# Tuning an antibody against an Imm8 family immunity protein

## The starting design

The starting design is an antibody Fv modeled against an Imm8 family immunity protein from Paenibacillaceae. Every structure here is computed, and every binding outcome is a prediction drawn from those models.

Target sequence: MMIVPVLKETHTFYEPEFEDDFCISVVADIGIQDSDGADQFYFSVISPIALKKLLEEDQIISGRGYLISSKFNLELVRAQISKMLTECIRPTWEEAAQAINRHLCWEYDNIQYETLDEALEKISEQK

Starting design: VH: QVQLVQSGAEVKKPGASVKVSCKAFGYTFDQSYIHWVRQAPGQGLEWVGWIKVSSGNTNYAQKFQGRVTMTRDTSISTAYMELSRLRSDDTAVYYCARRPLGFVFFNIWGQGTMVTVSS VL: DIQMTQSPSSVSASVGDRVTIACRASESVKNILNWYQQRPGKAPQLLIYAAKYLQSGVPSRFSGSGSGTDFTLTINSLQPEDFATYYCQQAYSDHWTFGGGTKLEIK

Here is the predicted structure of the unmutated complex.
Amino acid sequence: MMIVPVLKETHTFYEPEFEDDFCISVVADIGIQDSDGADQFYFSVISPIALKKLLEEDQIISGRGYLISSKFNLELVRAQISKMLTECIRPTWEEAAQAINRHLCWEYDNIQYETLDEALEKISEQK
Amino acid sequence: QVQLVQSGAEVKKPGASVKVSCKAFGYTFDQSYIHWVRQAPGQGLEWVGWIKVSSGNTNYAQKFQGRVTMTRDTSISTAYMELSRLRSDDTAVYYCARRPLGFVFFNIWGQGTMVTVSS
Amino acid sequence: DIQMTQSPSSVSASVGDRVTIACRASESVKNILNWYQQRPGKAPQLLIYAAKYLQSGVPSRFSGSGSGTDFTLTINSLQPEDFATYYCQQAYSDHWTFGGGTKLEIK
Repeated sequence: MMIVPVLKETHTFYEPEFEDDFCISVVADIGIQDSDGADQFYFSVISPIALKKLLEEDQIISGRGYLISSKFNLELVRAQISKMLTECIRPTWEEAAQAINRHLCWEYDNIQYETLDEALEKISEQK
Repeated sequence: QVQLVQSGAEVKKPGASVKVSCKAFGYTFDQSYIHWVRQAPGQGLEWVGWIKVSSGNTNYAQKFQGRVTMTRDTSISTAYMELSRLRSDDTAVYYCARRPLGFVFFNIWGQGTMVTVSS
Repeated sequence: DIQMTQSPSSVSASVGDRVTIACRASESVKNILNWYQQRPGKAPQLLIYAAKYLQSGVPSRFSGSGSGTDFTLTINSLQPEDFATYYCQQAYSDHWTFGGGTKLEIK
């Protein structure tokens, strides 16, 4: 039995001020087909001009978490995310989310469970 | 689930310094900012500043310029905030909080560190 | 720095009531305004981001609205667990700022 991830919603923080110079942060709600609920995945839609500005500050940038686009078009963004999700079908949600995480930033990326008491104990011992 | 764990409570005298640690668990430390926010007893939240973990670049609120230093040690996934020349009105709970790279909100908070400054 | 003004500073309400909290910025922050909930003795938690979107796990009785300088947080059908302090926060400028907080007390 395979988990089919689907895009539920996209949320943006602001509208681009300029047609050709933007970097728009997007939250994608991605969940299981025909089920309630979604996890959040973070990314940015960035123009070549804005990307050049980032490269002037940081000489090398990882491409993960970016969609590079000449114009901001949320409908095309949703289509691109949905296309990517077709390659992220896995036996469990954790595996599907990890596959998505190679492209978009999963809200729970690299989470490990331990209790607050256990973590505080480790910090005390490091003194 | 615990993702940011801070060092224990501190009691300091005026004029001293304090260094609070914030250890990250279960996320990619290098792909975030760590912010520091304080809260005096019975008062609101006050932004202190941030450190970009990958570069070590910092940005401090004007009020704390010259007294605060934020650093990190990526080898142990730990951020630090040091506040010098302490005054009684620096008595507060100090929180660290994670901001995902490229975003403008805090999605994960530490448990807070009480710093008490008294004679 | 952009000043954030919240009103009221406290409100007393009954379970089932509708409560509205206002937040005003000294200059436009577009939609880059977040709301945090802080229960007594706990760290703040993200409630609403980008003025209107609910964080994962936040009940639908919470809603946010506004843009530019004027924002509101609304709680429909107040529940006992909503007893907390609520903070707005702008992240539009390089120096982030919080509102003064609104303490919600249940009658």

Numbering runs sequentially along each chain. CDR-H3 lies across the target's strands, where heavy-chain F103 packs against F13, S25, V26, V27, Y42 and F43. Target F13, a loop residue, also meets heavy-chain V104 and F105 and light-chain N31, Y49 and A50.

Salt bridges join heavy-chain K52 to target D58 and light-chain K30 to target E17. The heavy-chain framework rests against the target's C-terminal loop and helix. This design is the first baseline, and only a design that improves on the baseline replaces it.

## Heavy-chain F103->Y + light-chain K30->D

Tyrosine and aspartate together bring a large predicted loss. The model cannot place this design reliably, so any explanation rests on the old contacts. The added hydroxyl may not fit among the target's strands, and aspartate may repel target E17, which lysine attracts.

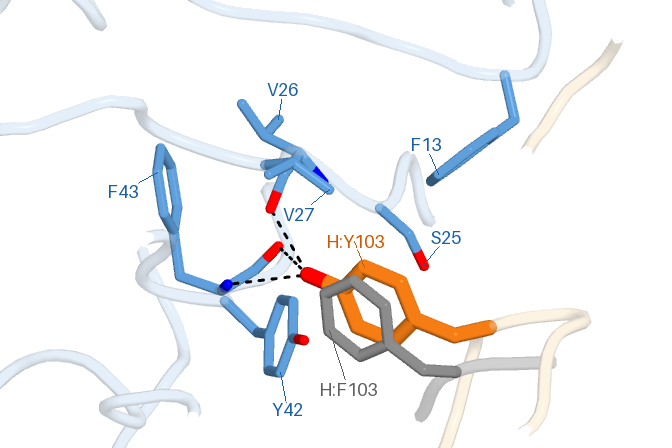
Heavy-chain F103->Y, old side chain gray and new orange, with target F13, S25, V26, V27, Y42 and F43 in blue. Here and below, any dashes link polar atoms that lie close in one sampled model; the text goes by what most predictions agree on, which may be fewer bonds.

## Heavy-chain Q31->S + light-chain N31->D

These swaps also give a large predicted loss, with no dependable pose. In the baseline, heavy-chain Q31 hydrogen-bonds to target R64, and light-chain N31 touches target F13 and bonds to its backbone. A charge beside that ring may be costly, though serine's shorter reach could contribute.

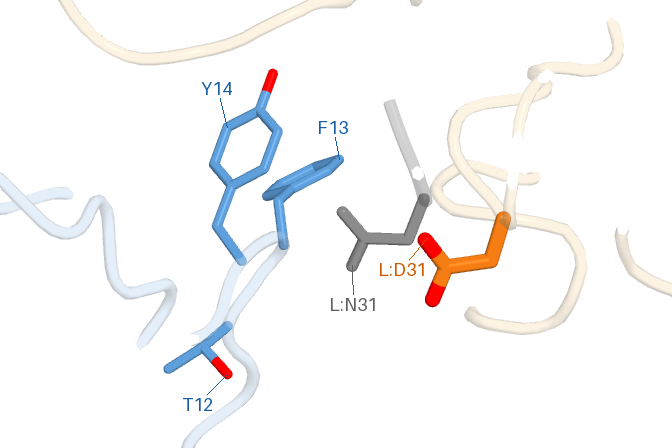
Light-chain N31->D beside target T12, F13 and Y14.

## Heavy-chain T28->N + F105->I

The result is a predicted loss, and the new contacts are uncertain. Heavy-chain T28 originally hydrogen-bonds to target N110, while F105 lies against target F13 and Y42. Isoleucine may span those rings less well than phenylalanine.

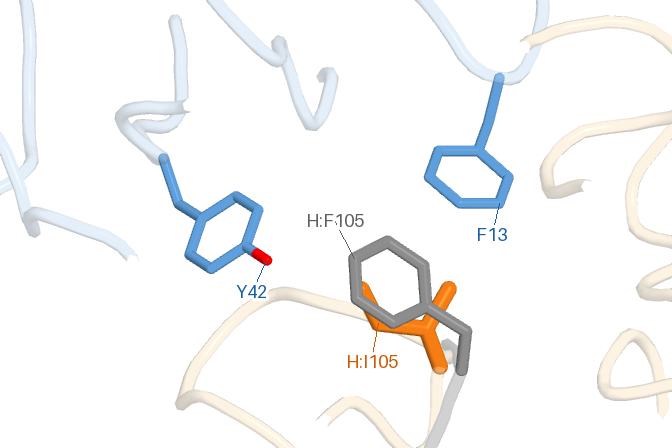
Heavy-chain F105->I with target F13 and Y42.

## Heavy-chain Q31->D + N107->V

Predicted binding is essentially unchanged, so neither swap is kept. Aspartate gives up the hydrogen bond to target R64 and forms no steady salt bridge in return. Valine, like asparagine, only grazes target Y42. New framework contacts with target Q112, K122 and Q126 bring no net benefit.

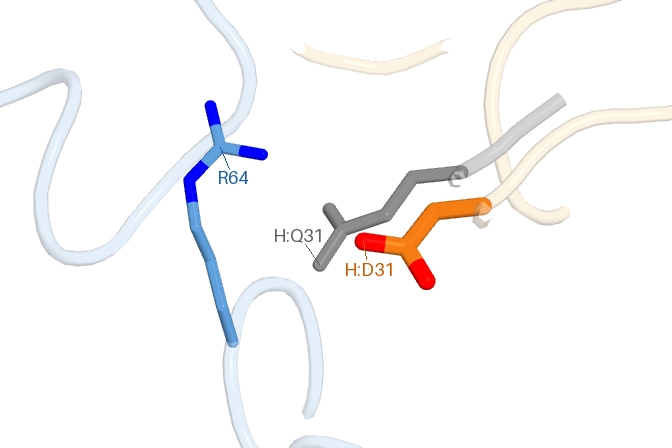
Heavy-chain Q31->D near target R64.

## Light-chain N31->G + I32->R

A large predicted loss follows, leaving the binder's position unresolved. Glycine removes the side chain that engages target F13, and arginine puts a charge where isoleucine meets target Y14. Either could disturb the fit around this aromatic loop.

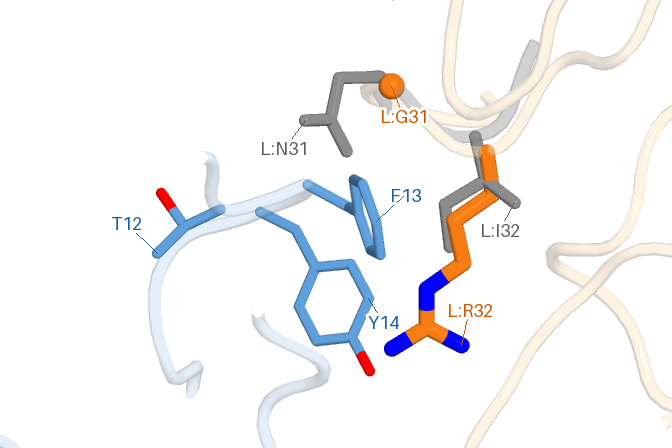
Light-chain N31->G + I32->R beside target T12, F13 and Y14.

## Light-chain A50->M + S56->T

This design shows a large predicted loss and yields no trustworthy pose. Light-chain A50 sits directly against target F13, whereas S56 only brushes target A38, Q40 and E107. Crowding by methionine is therefore a plausible cause, though it is not tested alone.

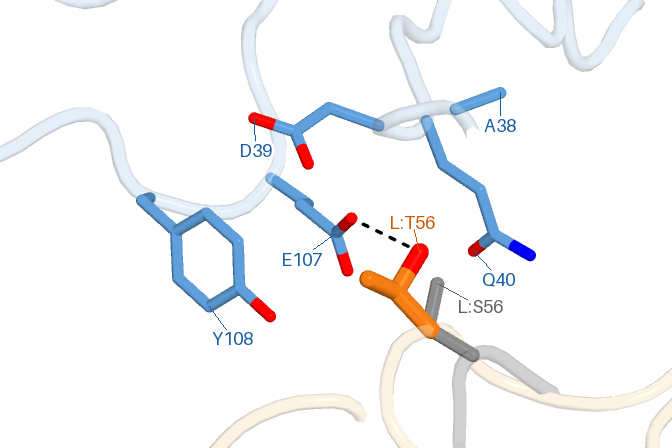
Light-chain S56->T near target A38, Q40 and E107.

## Light-chain N31->I

On its own, isoleucine produces a predicted loss. Its side chain cannot replace asparagine's hydrogen bond to the backbone of target F13. That bond may matter in this baseline, but the new complex is too uncertain to confirm it.

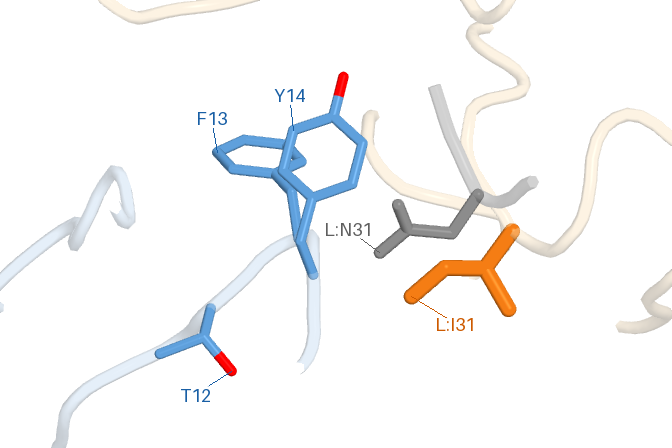
Light-chain N31->I with target T12, F13 and Y14.

## Heavy-chain V104->P

Proline delivers a predicted gain. Both residues pack against target F13, so the contacts do not explain the difference. Proline restricts the backbone and may hold CDR-H3 in a suitable shape. The swap enters the baseline.

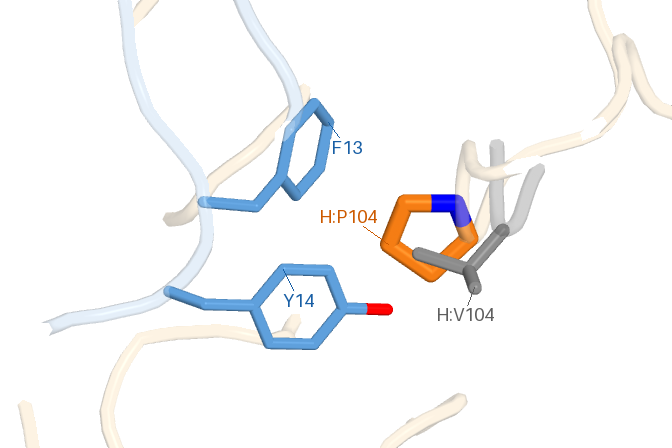
Heavy-chain V104->P beside target F13 and Y14.

## Heavy-chain L101->R + F103->H

Together these swaps earn a predicted gain. Where leucine has no steady contact, arginine hydrogen-bonds to the backbone of target R64 and lies against Y66. Histidine packs less widely than phenylalanine, but keeps target S25, Y42 and F43 and adds hydrogen bonds to the backbones of V26 and F43.

Satisfying backbone polar groups may be the benefit, though the credit cannot be divided. Both swaps carry forward.

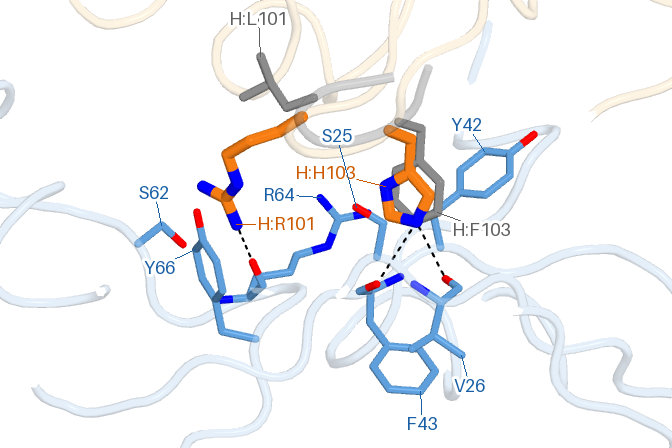
Heavy-chain L101->R + F103->H with target S25, V26, Y42, F43, R64 and Y66.

## Heavy-chain N107->G + light-chain S56->P

Here the outcome is a predicted loss. In the current baseline, light-chain S56 hydrogen-bonds to target E107. Proline trades that bond for packing against target Q40, and light-chain L54 loses its backbone bond to Q40. Those polar losses may matter, while glycine gives up only glancing contacts.

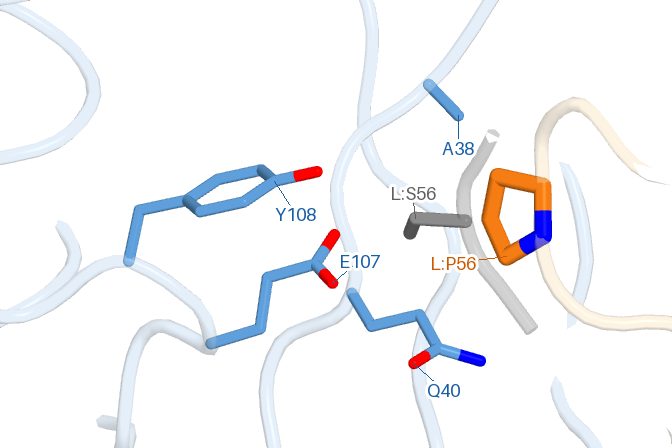
Light-chain S56->P near target Q40 and E107.

## Heavy-chain F105->M + light-chain S56->Y

Methionine and tyrosine lead to a predicted loss. Methionine keeps target F13 and Y42 but misses V27. Tyrosine settles against target G37 and A38 without serine's bond to E107, and light-chain L54 again loses its bond to target Q40. Extra CDR-H3 packing elsewhere apparently fails to compensate.

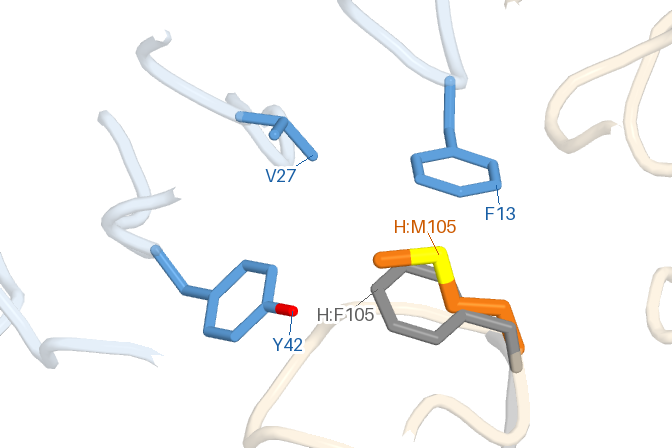
Heavy-chain F105->M with target F13, V27 and Y42.

## Light-chain Y53->D + L54->F

The predicted loss is large. Yet aspartate still touches target H11, and phenylalanine keeps the backbone bond to target Q40, so the local contacts explain little. Aspartate may cover H11 less well than a ring does. Elsewhere, light-chain N31 loses a bond to the backbone of target T12, and some heavy-chain framework packing disappears.

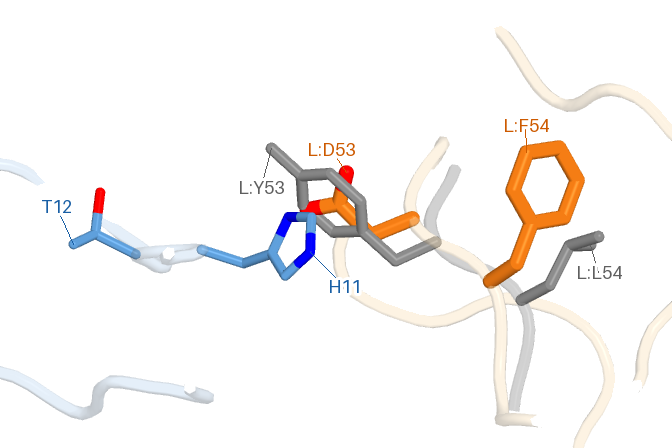
Light-chain Y53->D + L54->F beside target H11 and T12.

## Heavy-chain K52->S + light-chain S56->H

This pair registers a predicted loss. Removing lysine eliminates salt bridges to target E57 and D58, while histidine hydrogen-bonds to target Y108 instead of E107. The missing charge pairing is a plausible cost, as is the lost bond between light-chain L54 and target Q40.

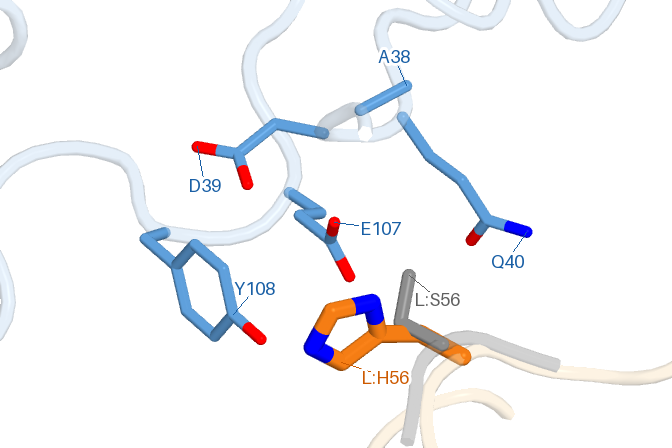
Light-chain S56->H near target Q40, E107 and Y108.

## Light-chain N31->G + A50->R

Glycine with arginine incurs a large predicted loss, and no reliable arrangement emerges. Both original residues touch target F13, and the asparagine bonds to the backbones of T12 and F13. Glycine cannot supply those side-chain bonds, and arginine may be too bulky for alanine's place.

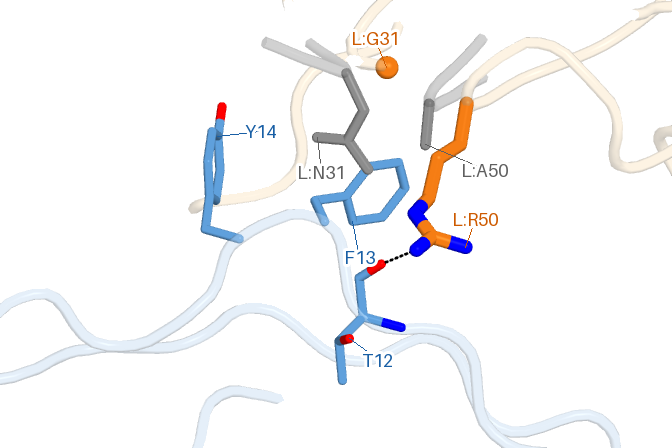
Light-chain N31->G + A50->R with target T12, F13 and Y14.

## Heavy-chain G102->H + light-chain N31->I

This combination gives a predicted gain. Histidine keeps glycine's backbone bond to target S25, adds packing against C23, L54 and Y66, and hydrogen-bonds to Y66. Isoleucine stays against target F13 but drops asparagine's hydrogen bonds.

Because light-chain N31->I alone is unfavorable in the starting design, histidine probably drives the gain, although the baseline has since changed. Both swaps are kept.

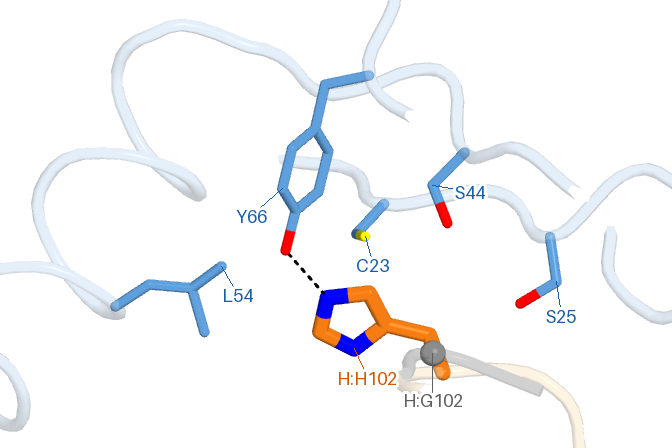
Heavy-chain G102->H among target C23, S25, S44, L54 and Y66.

## Heavy-chain T28->D + S55->N

The prediction stays about level, and the baseline stands. Aspartate lands near the like-charged target D109, and asparagine loses serine's hydrogen bond to target E57. A new backbone bond between heavy-chain V2 and target Q112 may offset some of this, but the contacts do not fully explain the tie.

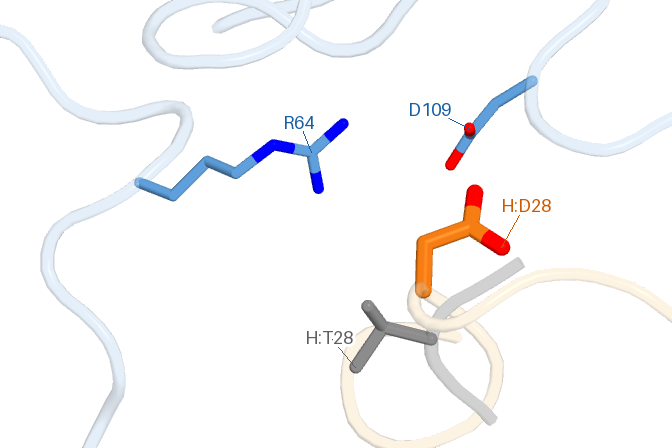
Heavy-chain T28->D near target R64 and D109.

## Heavy-chain Q31->R + P100->L

These swaps end in a predicted loss. Arginine bonds to the backbones of target R64 and G65, and leucine retains proline's contact with target Y42. However, heavy-chain R101 exchanges its own bond to R64 for a salt bridge with target D58, and heavy-chain S55 lets go of target E57. The arginines may compete, or removing proline may loosen the loop.

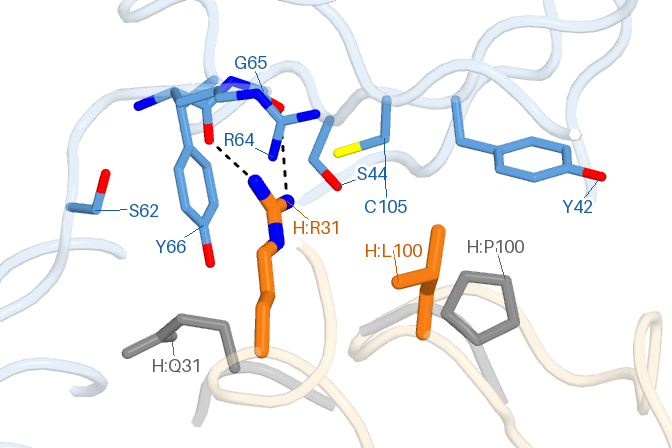
Heavy-chain Q31->R + P100->L with target Y42, R64, G65 and Y66.

## The final design

The best design combines heavy-chain L101->R + G102->H + F103->H + V104->P with light-chain N31->I. Its predicted gain over the start is large, and its interface is modeled with moderate confidence.

Final design: VH: QVQLVQSGAEVKKPGASVKVSCKAFGYTFDQSYIHWVRQAPGQGLEWVGWIKVSSGNTNYAQKFQGRVTMTRDTSISTAYMELSRLRSDDTAVYYCARRPRHHPFFNIWGQGTMVTVSS VL: DIQMTQSPSSVSASVGDRVTIACRASESVKIILNWYQQRPGKAPQLLIYAAKYLQSGVPSRFSGSGSGTDFTLTINSLQPEDFATYYCQQAYSDHWTFGGGTKLEIK

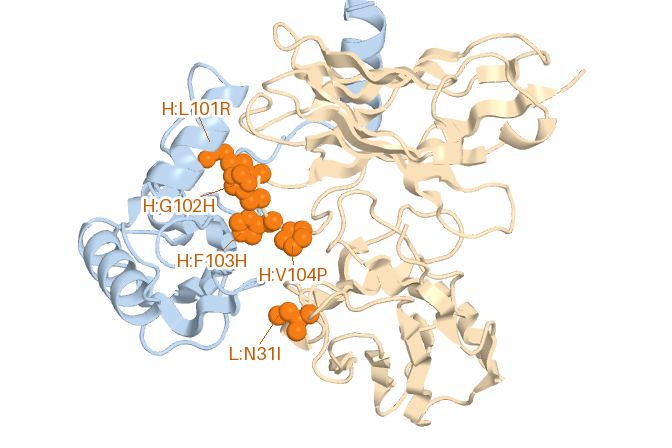
The final complex, with the target pale blue, the binder pale orange and side chains that differ from the start as orange spheres.

## What this target wants from a binder

The predictions favor a CDR-H3 that combines packing with hydrogen bonds. On the heavy chain, that means arginine at 101 reaching the backbone of target R64, histidine at 102 against Y66, and histidine at 103 bonding to the strand backbones. Proline at 104 is the only gain shown by a lone swap. Designs that replace heavy-chain P100, the aromatic F105 or the salt-bridging K52 fare worse, though each carries a second swap.

On the light chain, the models favor small A50 and hydrophobic I32 around target F13 and Y14, aromatic Y53 against H11, and S56 within reach of E107. Isoleucine at 31 is tolerated in the final combination but has no demonstrated benefit of its own. Light-chain Y49 and the heavy-chain framework also contact the target, but remain untested.

The predictions argue against charged light-chain residues beside target H11, F13 and Y14, bulk at light-chain 50, and replacing light-chain S56. They also caution against judging a swap by its new contacts alone, since existing ones may be displaced.